Mutating a minibinder against a YqeY-like protein

The target was a YqeY-like protein from Bacillota.

Target sequence: MSLKEELLQDMKAAMKAKEAGKTALSVIRMVRSSIRNTEIDGKCELDDAGVGAVIAKEMKQRKESLAEFEKAGRSDLVEETKAEMAVLEKYMPKQLTADEIHQIVNDAVAGQSGLKMGDVMKLVMPKVKGKADGKLVSQIVREILQNN

Starting binder: GGELLEELEEFQEGFIEYVEEEAEEEGDSEEEVEETLRVIRRQFRKAKRALREDDSEEVLEELEDAFVEAAMNGEYEEVLEEAVDAVVRRARR

Folding the sequences together gives this model.
């Protein structure tokens, strides 16, 4: 089932949930509107990767707003924003675990010596972009390079 | 000395190669790629100055983390600049 289909099904479920689905309905409608606008502007149809990118952008915007609302002491907007982020989190791309990142890095450097941080990051980045915390990736690469 | 600075320069080389390859795969125009690289190179110049002022592995690692996080999110402008500036401010203290 595609991410677009999942969003549609979840929108319908949120409508049936009435008050309990109010936040989910609002967020999902906004996401679907953003997808449509992106498709119109780009004259394309987004696949799951493109839909995921729209959702990630929406999440980033809310993280920025959350920081602003916390600084301003607006606890009502903070809680509303957190509730919206919780809805979006369901659709975010799955994050790689530390074990999975270790495997990716070990596979990338297998049979090679003398590699430096930049070499390994170039090899690893295409496989982890958007799926991992950058600091965690950097730390694992350093650990593996120090042990070789 | 200068070993950590050399490590940062090697990191920069690999980082820029990655950004160029990513831009080619995404079909970015030559103008878009050059603008992105201009921004990235400016941040690396700031990073090198910070490392010269505080020649420590901690500063190098914080700088590398900042650039990797930017690449992970595909955001090379204001977010990267603020992250690098934060490390620069800590290095000057």
């Amino acid at each position: 089932m595609s991410l677009k289909e999942e969003l549609l099904q979840d929108m319908k479920a949120a409508m049936k949930a009435k008050e309990a689905g109010k936040t989910a309905l609002s967020v999902i409608r906004m996401v679907r509107s953003s997808i449509r606008n992106t498709e119109i502007d780009g004259k394309c149809e987004l696949d799951d990767a493109g839909v995921g990118a729209v959702i990630a952008k929406e999440m980033k915007q809310r993280k920025e707003s959350l920081a602003e609302f916390e600084k301003a002491g607006r606890s009502d907007l903070v809680e509303e924003t957190k509730a919206e982020m919780a809805v979006l989190e369901k659709y975010m791309p799955k994050q790689l675990t530390a074990d999975e990142i270790h495997q990716i890095v070990n596979d990338a450097v297998a049979g090679q010596s003398g590699l430096k941080m930049g070499d390994v990051m170039k090899l690893v980045m295409p496989k982890v972009k958007g799926k991992a915390d950058g600091k965690l990736v950097s730390q694992i690469v350093r650990e593996i390079l120090q042990n070789n | 000395g200068g070993e950590l600075l050399e490590e940062l320069e090697e990191f920069q080389e690999g980082f820029i190669e990655y950004v160029e390859e990513e831009a080619e795969e995404e079909g970015d125009s030559e103008e878009e790629v050059e603008e992105t690289l201009r921004v990235i190179r400016r941040q690396f110049r700031k990073a090198k100055r910070a490392l010269r002022e505080d020649d420590s592995e901690e500063v190098l690692e914080e700088l590398e983390d900042a650039f990797v996080e930017a690449a992970m999110n595909g955001e090379y402008e204001e977010v990267l600049e603020e992250a690098v500036d934060a490390v620069v401010r800590r290095a000057r203290r």

All structures here were modeled rather than measured, so every effect on binding is a prediction.

1. Relative to the starting binder, Tyr18Trp with Val68Tyr and Glu75Trp was likely very detrimental to binding. In the parent, Tyr18 on helix 1 lay against the target's Lys122, Met125 and Pro126, Val68 on helix 3 against its Gly134, and Glu75 in a loop against its Lys60. The mutant could not be placed reliably. Glycine lets a helix approach closely, so a large ring at 68 may not have fit.

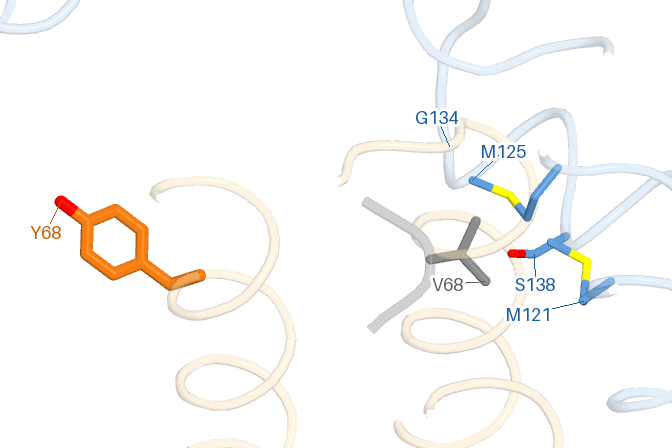
Val68Tyr overlaid on the parent's pose near target Met121, Met125, Gly134 and Ser138, with the old side chain gray, the new one orange and target residues blue. Dashes in these pictures mark polar contacts in a single prediction; a bond that most other predictions lack is treated as absent in the text.

2. Checked in silico, Glu21Lys with Glu26Lys and Ala71Phe looked like a downgrade. Phe71 rested on the target's Met125 and Lys129, which alanine had only grazed. On helix 1, however, neither new lysine held a contact, and Glu26's salt bridge to target Lys129 was gone. Putting positive charges near the target's own lysines may have outweighed the added packing.

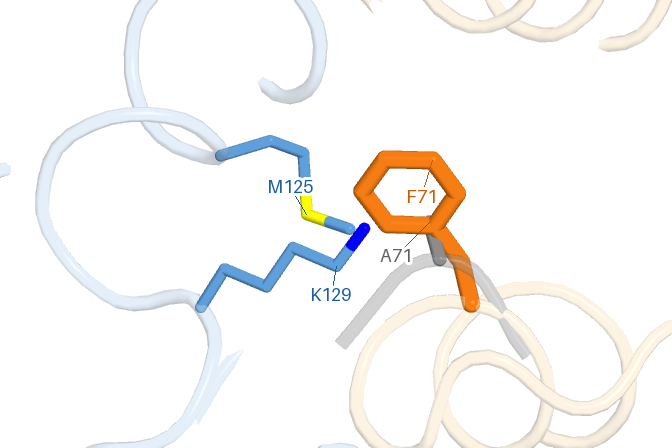
Ala71Phe beside target Met125 and Lys129.

3. Given Tyr18Glu and Glu75Asp, predicted binding dropped sharply. No convincing complex emerged. The loop mutation only shortened an acid, whereas the other replaced the ring covering the target's Met125 and Pro126 with a carboxylate. That seemed the likelier cause, since charged groups are costly to bury against nonpolar surfaces.

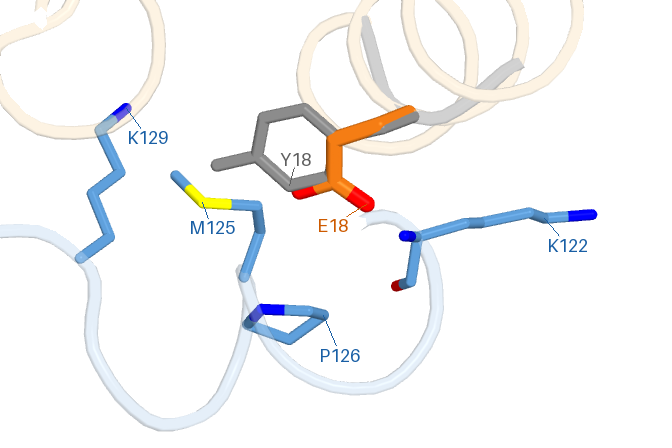
Tyr18Glu overlaid on the parent's pose near target Lys122, Met125, Pro126 and Lys129.

4. Swapped into the parent, Glu61Trp and Met72Glu impaired modeled binding. Both sat on helix 3. Trp61 still leaned on the target's Arg142 but lost a backbone hydrogen bond to it. Glu72 kept most of methionine's neighbors, apart from target Val137, and added hydrogen bonds to the backbone of target Lys129, Gly130 and Ala132. Those bonds may not have repaid the cost of pulling an acid out of water.

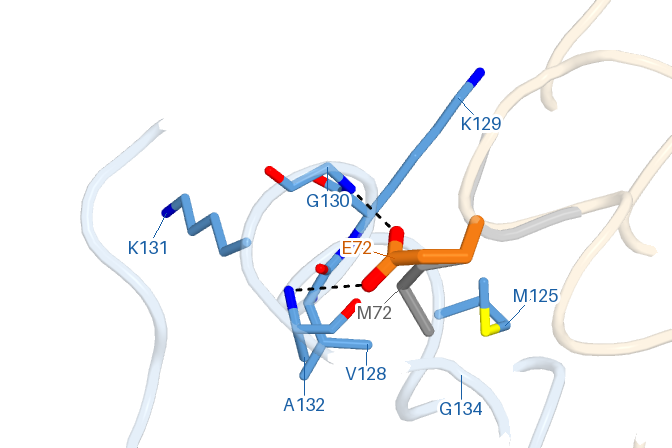
Met72Glu among target Met125, Val128, Lys129, Gly130, Ala132 and Gly134.

5. Glu10Tyr with Phe11Tyr, both on helix 1, was likely much worse for binding than the parent. Tyr10 traded a salt bridge with the target's Lys116 for packing and a hydrogen bond to its Asp119. Tyr11 stayed on target Met117 but touched Gly118 instead of Met121. Farther along the helix, Glu22's packing and Glu26's salt bridge with target Lys129 disappeared, suggesting that the disturbance had spread.

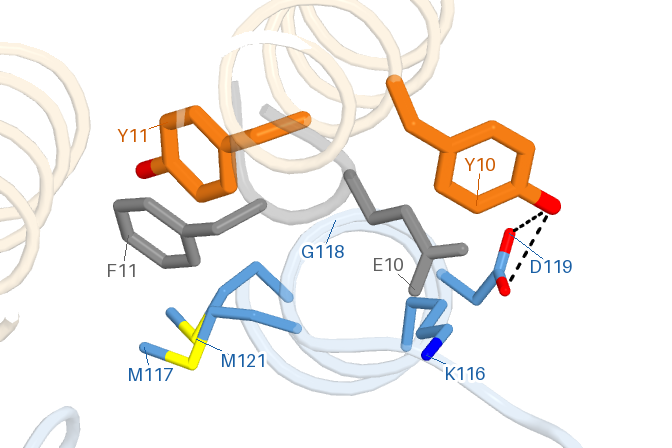
Phe11Tyr and Glu10Tyr near target Lys116, Met117, Gly118, Asp119 and Met121.

6. In silico, Glu21Ser with Glu75Pro looked like a major downgrade. The model found no dependable binding position. Glu21 had only brushed the target's Lys122, and Glu75 had rested on its Lys60, so the old contacts explained little. Proline may have forced the binder's loop into an unsuitable shape.

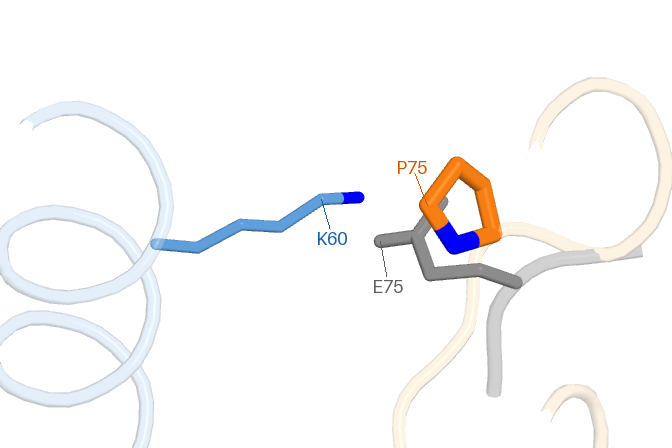
Glu75Pro overlaid on the parent's pose near target Lys60.

7. With Gly14Leu and Tyr18Glu, predicted binding fell steeply. The mutant's placement was uncertain. Gly14 on helix 1 had lightly touched the target's Gly118 and Lys122, where leucine might have been crowded. But Tyr18Glu had also been part of mutant 3, and losing the ring could have been enough.

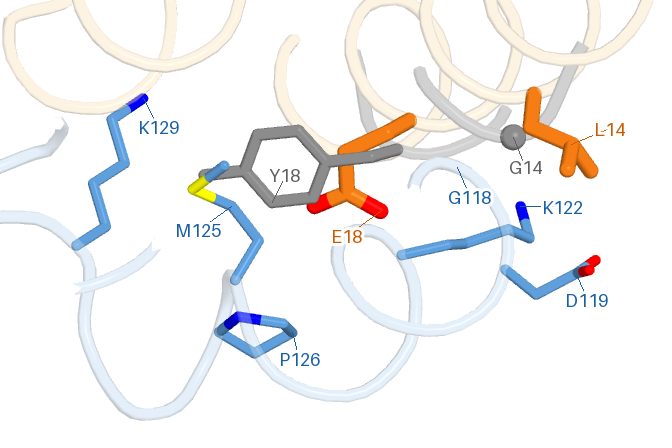
Tyr18Glu and Gly14Leu near target Gly118, Asp119, Lys122, Met125, Pro126 and Lys129.

8. Introducing Phe11Leu and Glu21Leu weakened modeled binding. Phenylalanine had spanned the target's Met117 and Met121, but leucine reached only Met117. Leu21 found no lasting partner, while the binder's Val68 picked up target Ser138. Methionines pack well against aromatic rings, and a smaller aliphatic side chain probably covered this patch less well.

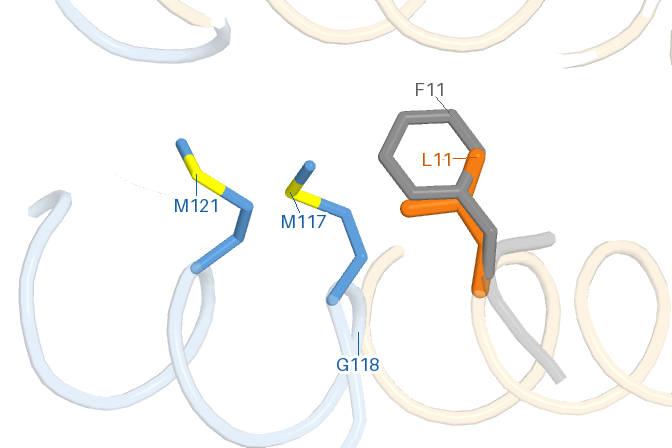
Phe11Leu beside target Met117, Gly118 and Met121.

9. Glu64Gln with Glu69Gln, both on helix 3, was likely beneficial for binding. Gln64 stayed against the target's Met117 and replaced a salt bridge to its Arg142 with a hydrogen bond. Gln69 kept the hydrogen bond to the backbone of target Gly134 without putting a negative charge beside target Asp133. The binder's Glu10 also settled against target Lys116. Relief of repulsion was a plausible explanation, though neither mutation was tested alone. This mutant became the parent.

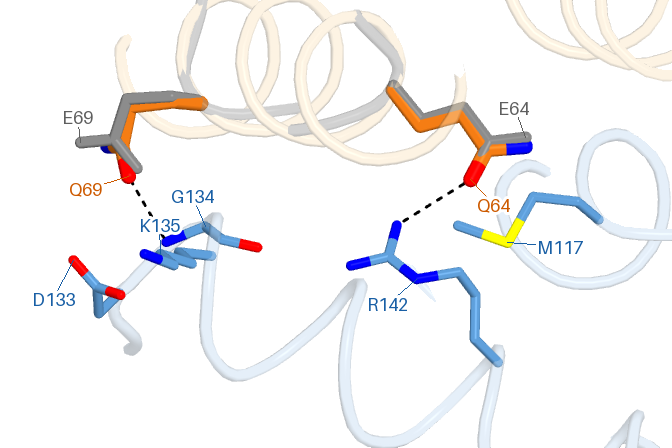
Glu64Gln and Glu69Gln near target Met117, Asp133, Gly134, Lys135 and Arg142.

10. Run through the model, Val68Leu with Ala71Ile looked like a severe downgrade from the new parent. No trustworthy pose came back. Val68 had nestled among the target's Met121, Gly134 and Ser138, while Ala71 had skimmed its Met125 and Lys129. Both replacements were still hydrophobic, so the extra bulk may have held helix 3 away from the surface.

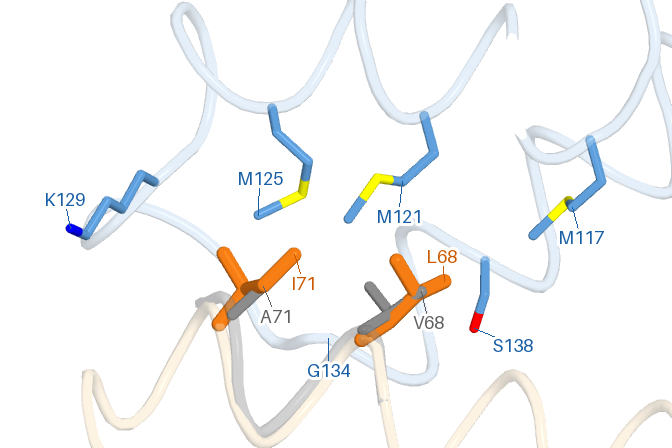
Val68Leu and Ala71Ile overlaid on the parent's pose near target Met121, Met125, Lys129, Gly134 and Ser138.

11. Given Glu17Trp, Val68His and Gly74Lys, expected binding plunged. The complex could not be modeled with confidence. The mutations removed helix 1's salt bridge from Glu17 to target Lys122, enlarged position 68 again, and put a positive charge in the loop near target Lys129. Any of these could have hurt.

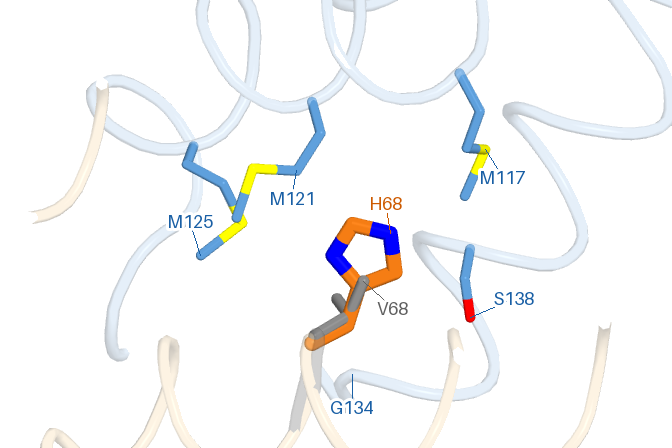
Val68His overlaid on the parent's pose near target Met117, Met121, Met125, Gly134 and Ser138.

12. Placed in the parent, Tyr18Asp and Glu22Arg badly impaired predicted binding. There was no reliable structure to inspect. Besides losing Tyr18's ring, the binder lost Glu22, which had lain along the target's Lys129 and formed a salt bridge with it. Arginine would be expected to repel that lysine.

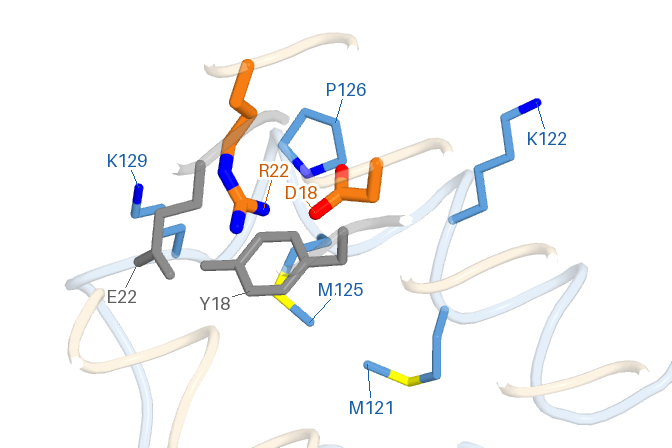
Tyr18Asp and Glu22Arg near target Met121, Lys122, Met125, Pro126 and Lys129.

13. Glu21Asn with Glu61Asp and Asp65Ser was likely very harmful to binding. In this parent, Glu21 formed a salt bridge with the target's Lys122, which asparagine gave up, and the binder's Tyr18 lost touch with that lysine too. Asp61 kept its salt bridge to target Arg142. On the next turn of helix 3, Ser65 offered Arg142 only a hydrogen bond, where aspartate had paired with its charge and bonded to target Ser138. Weaker charge pairing on both helices may have been responsible.

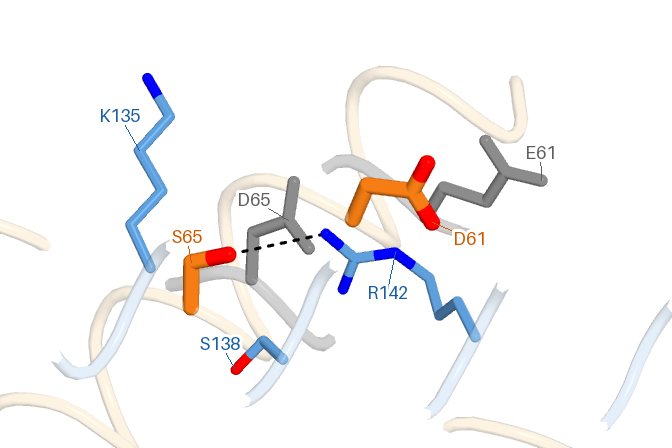
Asp65Ser and Glu61Asp near target Lys135, Ser138 and Arg142.

14. Evaluated computationally, Phe11Asp with Ala71Asn looked like a large step down. Asp11 hydrogen-bonded to the backbone of the target's Met117 and Gly118 but no longer reached its Met121. Asn71 pressed against target Met125, and the binder's Asp65 came off target Lys135. Both mutations put polar groups against methionines, probably a poor exchange for nonpolar surface.

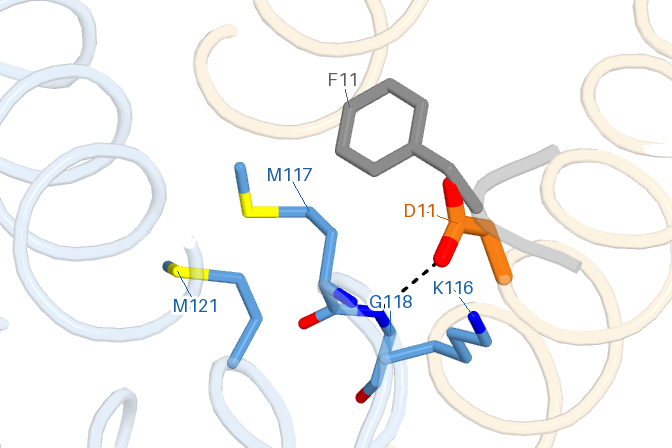
Phe11Asp near target Lys116, Met117, Gly118 and Met121.

15. With Glu22Asp, Met72Val and Ala86Arg, predicted binding rose. Asp22 preserved the packing and salt bridge with the target's Lys129. Val72 let go of target Val128, Lys129, Ala132 and Val137, but sat on Met125 and Gly134 and made a backbone hydrogen bond with Gly130. The binder's Val68 now reached target Val137, hinting that helix 3 had seated more snugly. Arg86, on helix 4, was as uninvolved at the interface as alanine had been. No single mutation could be credited, and all three passed into the next parent.

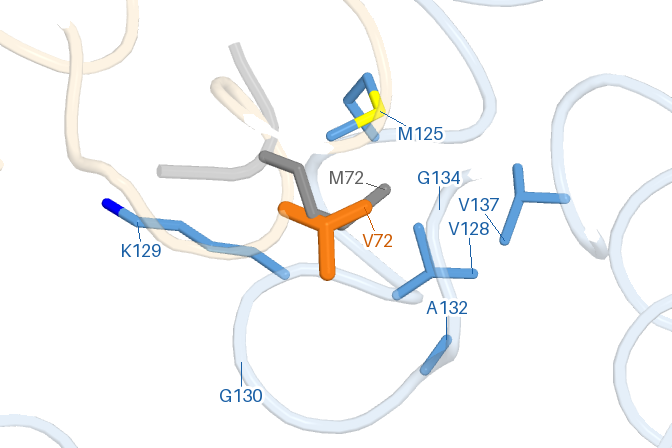
Met72Val among target Met125, Val128, Lys129, Gly130, Ala132, Gly134 and Val137.

16. Swapped into that parent, Phe11Trp and Glu61Tyr reduced modeled binding. Trp11 kept the target's Met117 and Met121 and added its Gly118, while Tyr61 lay on target Arg142 as glutamate had. The contacts did not explain the decline, though removing an acid near that arginine may have mattered.

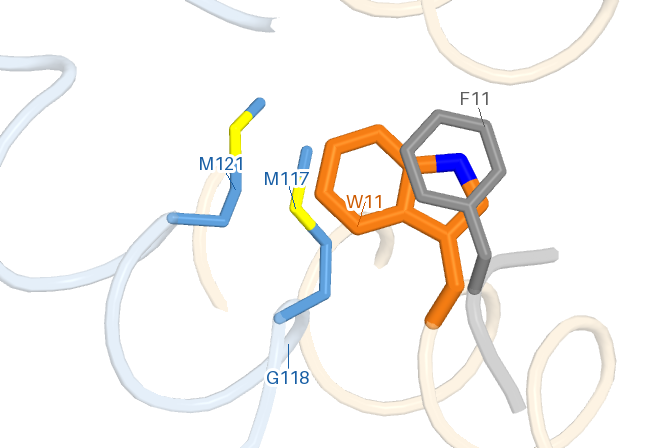
Phe11Trp beside target Met117, Gly118 and Met121.

17. Tyr18Leu with Gln64Phe was likely detrimental to binding. Leu18 held the target's Lys122 and Met125 but missed its Pro126. Phe64 packed against target Met117 and Arg142, giving up the hydrogen bond to the arginine. The binder's Phe11 and Glu10 lost target Met121 and Lys116, respectively, and new contacts, including one from Val72 to target Val128, apparently did not compensate.

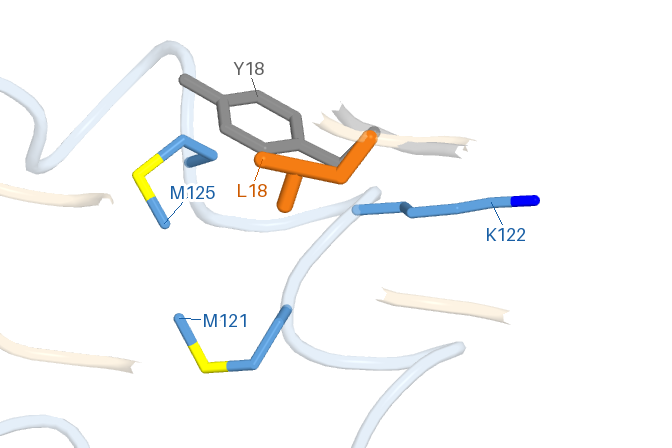
Tyr18Leu near target Met121, Lys122 and Met125.

18. Checked in silico, Tyr18Asp with Gln69Arg looked like a steep downgrade. Asp18 touched only the target's Lys122, abandoning its Met125 and Pro126. Arg69 lay against target Gly134 and Lys135 but lost the hydrogen bond to Gly134's backbone. The whole binder shifted, with Phe11 leaving target Met117 and Glu7 replacing Glu10 at target Lys116. Tyr18 may have been holding helix 1 in register.

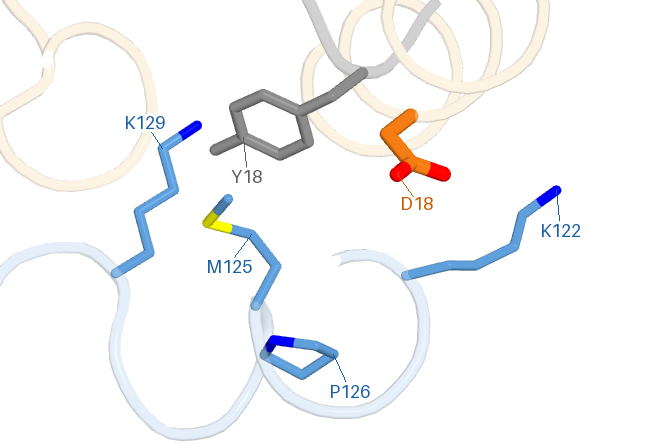
Tyr18Asp near target Lys122, Met125, Pro126 and Lys129.

The best design was mutant 15, which carried Glu22Asp, Glu64Gln, Glu69Gln, Met72Val and Ala86Arg. It had a confidently modeled interface and was predicted to bind far better than the start.

Final binder: GGELLEELEEFQEGFIEYVEEDAEEEGDSEEEVEETLRVIRRQFRKAKRALREDDSEEVLEELQDAFVQAAVNGEYEEVLEEAVDRVVRRARR

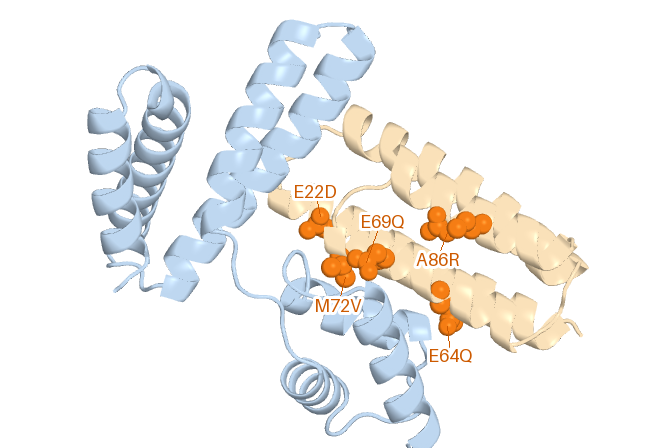
The final complex, with the target pale blue, the binder pale orange and side chains that differ from the start shown as orange spheres.

Because mutations always came in groups, the preferences at individual positions remained inferences. At the center, the predictions favored nonpolar side chains of the right size: Phe11 on the target's Met117 and Met121, and Tyr18 on its Lys122, Met125 and Pro126. On helix 3 they favored compact residues, with Val68, Ala71 and Val72 facing the surface around target Met125 and Gly134.

Around that core, they favored acids opposite the target's positive charges: Glu17 and Glu21 for Lys122, Asp22 and Glu26 for Lys129, and Glu61 and Asp65 near Arg142. Neutral glutamine suited position 64, beside target Met117, and position 69, where it bonded to the backbone of target Gly134 without repelling Asp133.

The predictions argued against acids at binder positions 11, 18 and 72, extra bulk at 68 and 71, and positive charges facing the target's lysines. Added hydrogen bonds or larger rings were no guarantee of better modeled binding.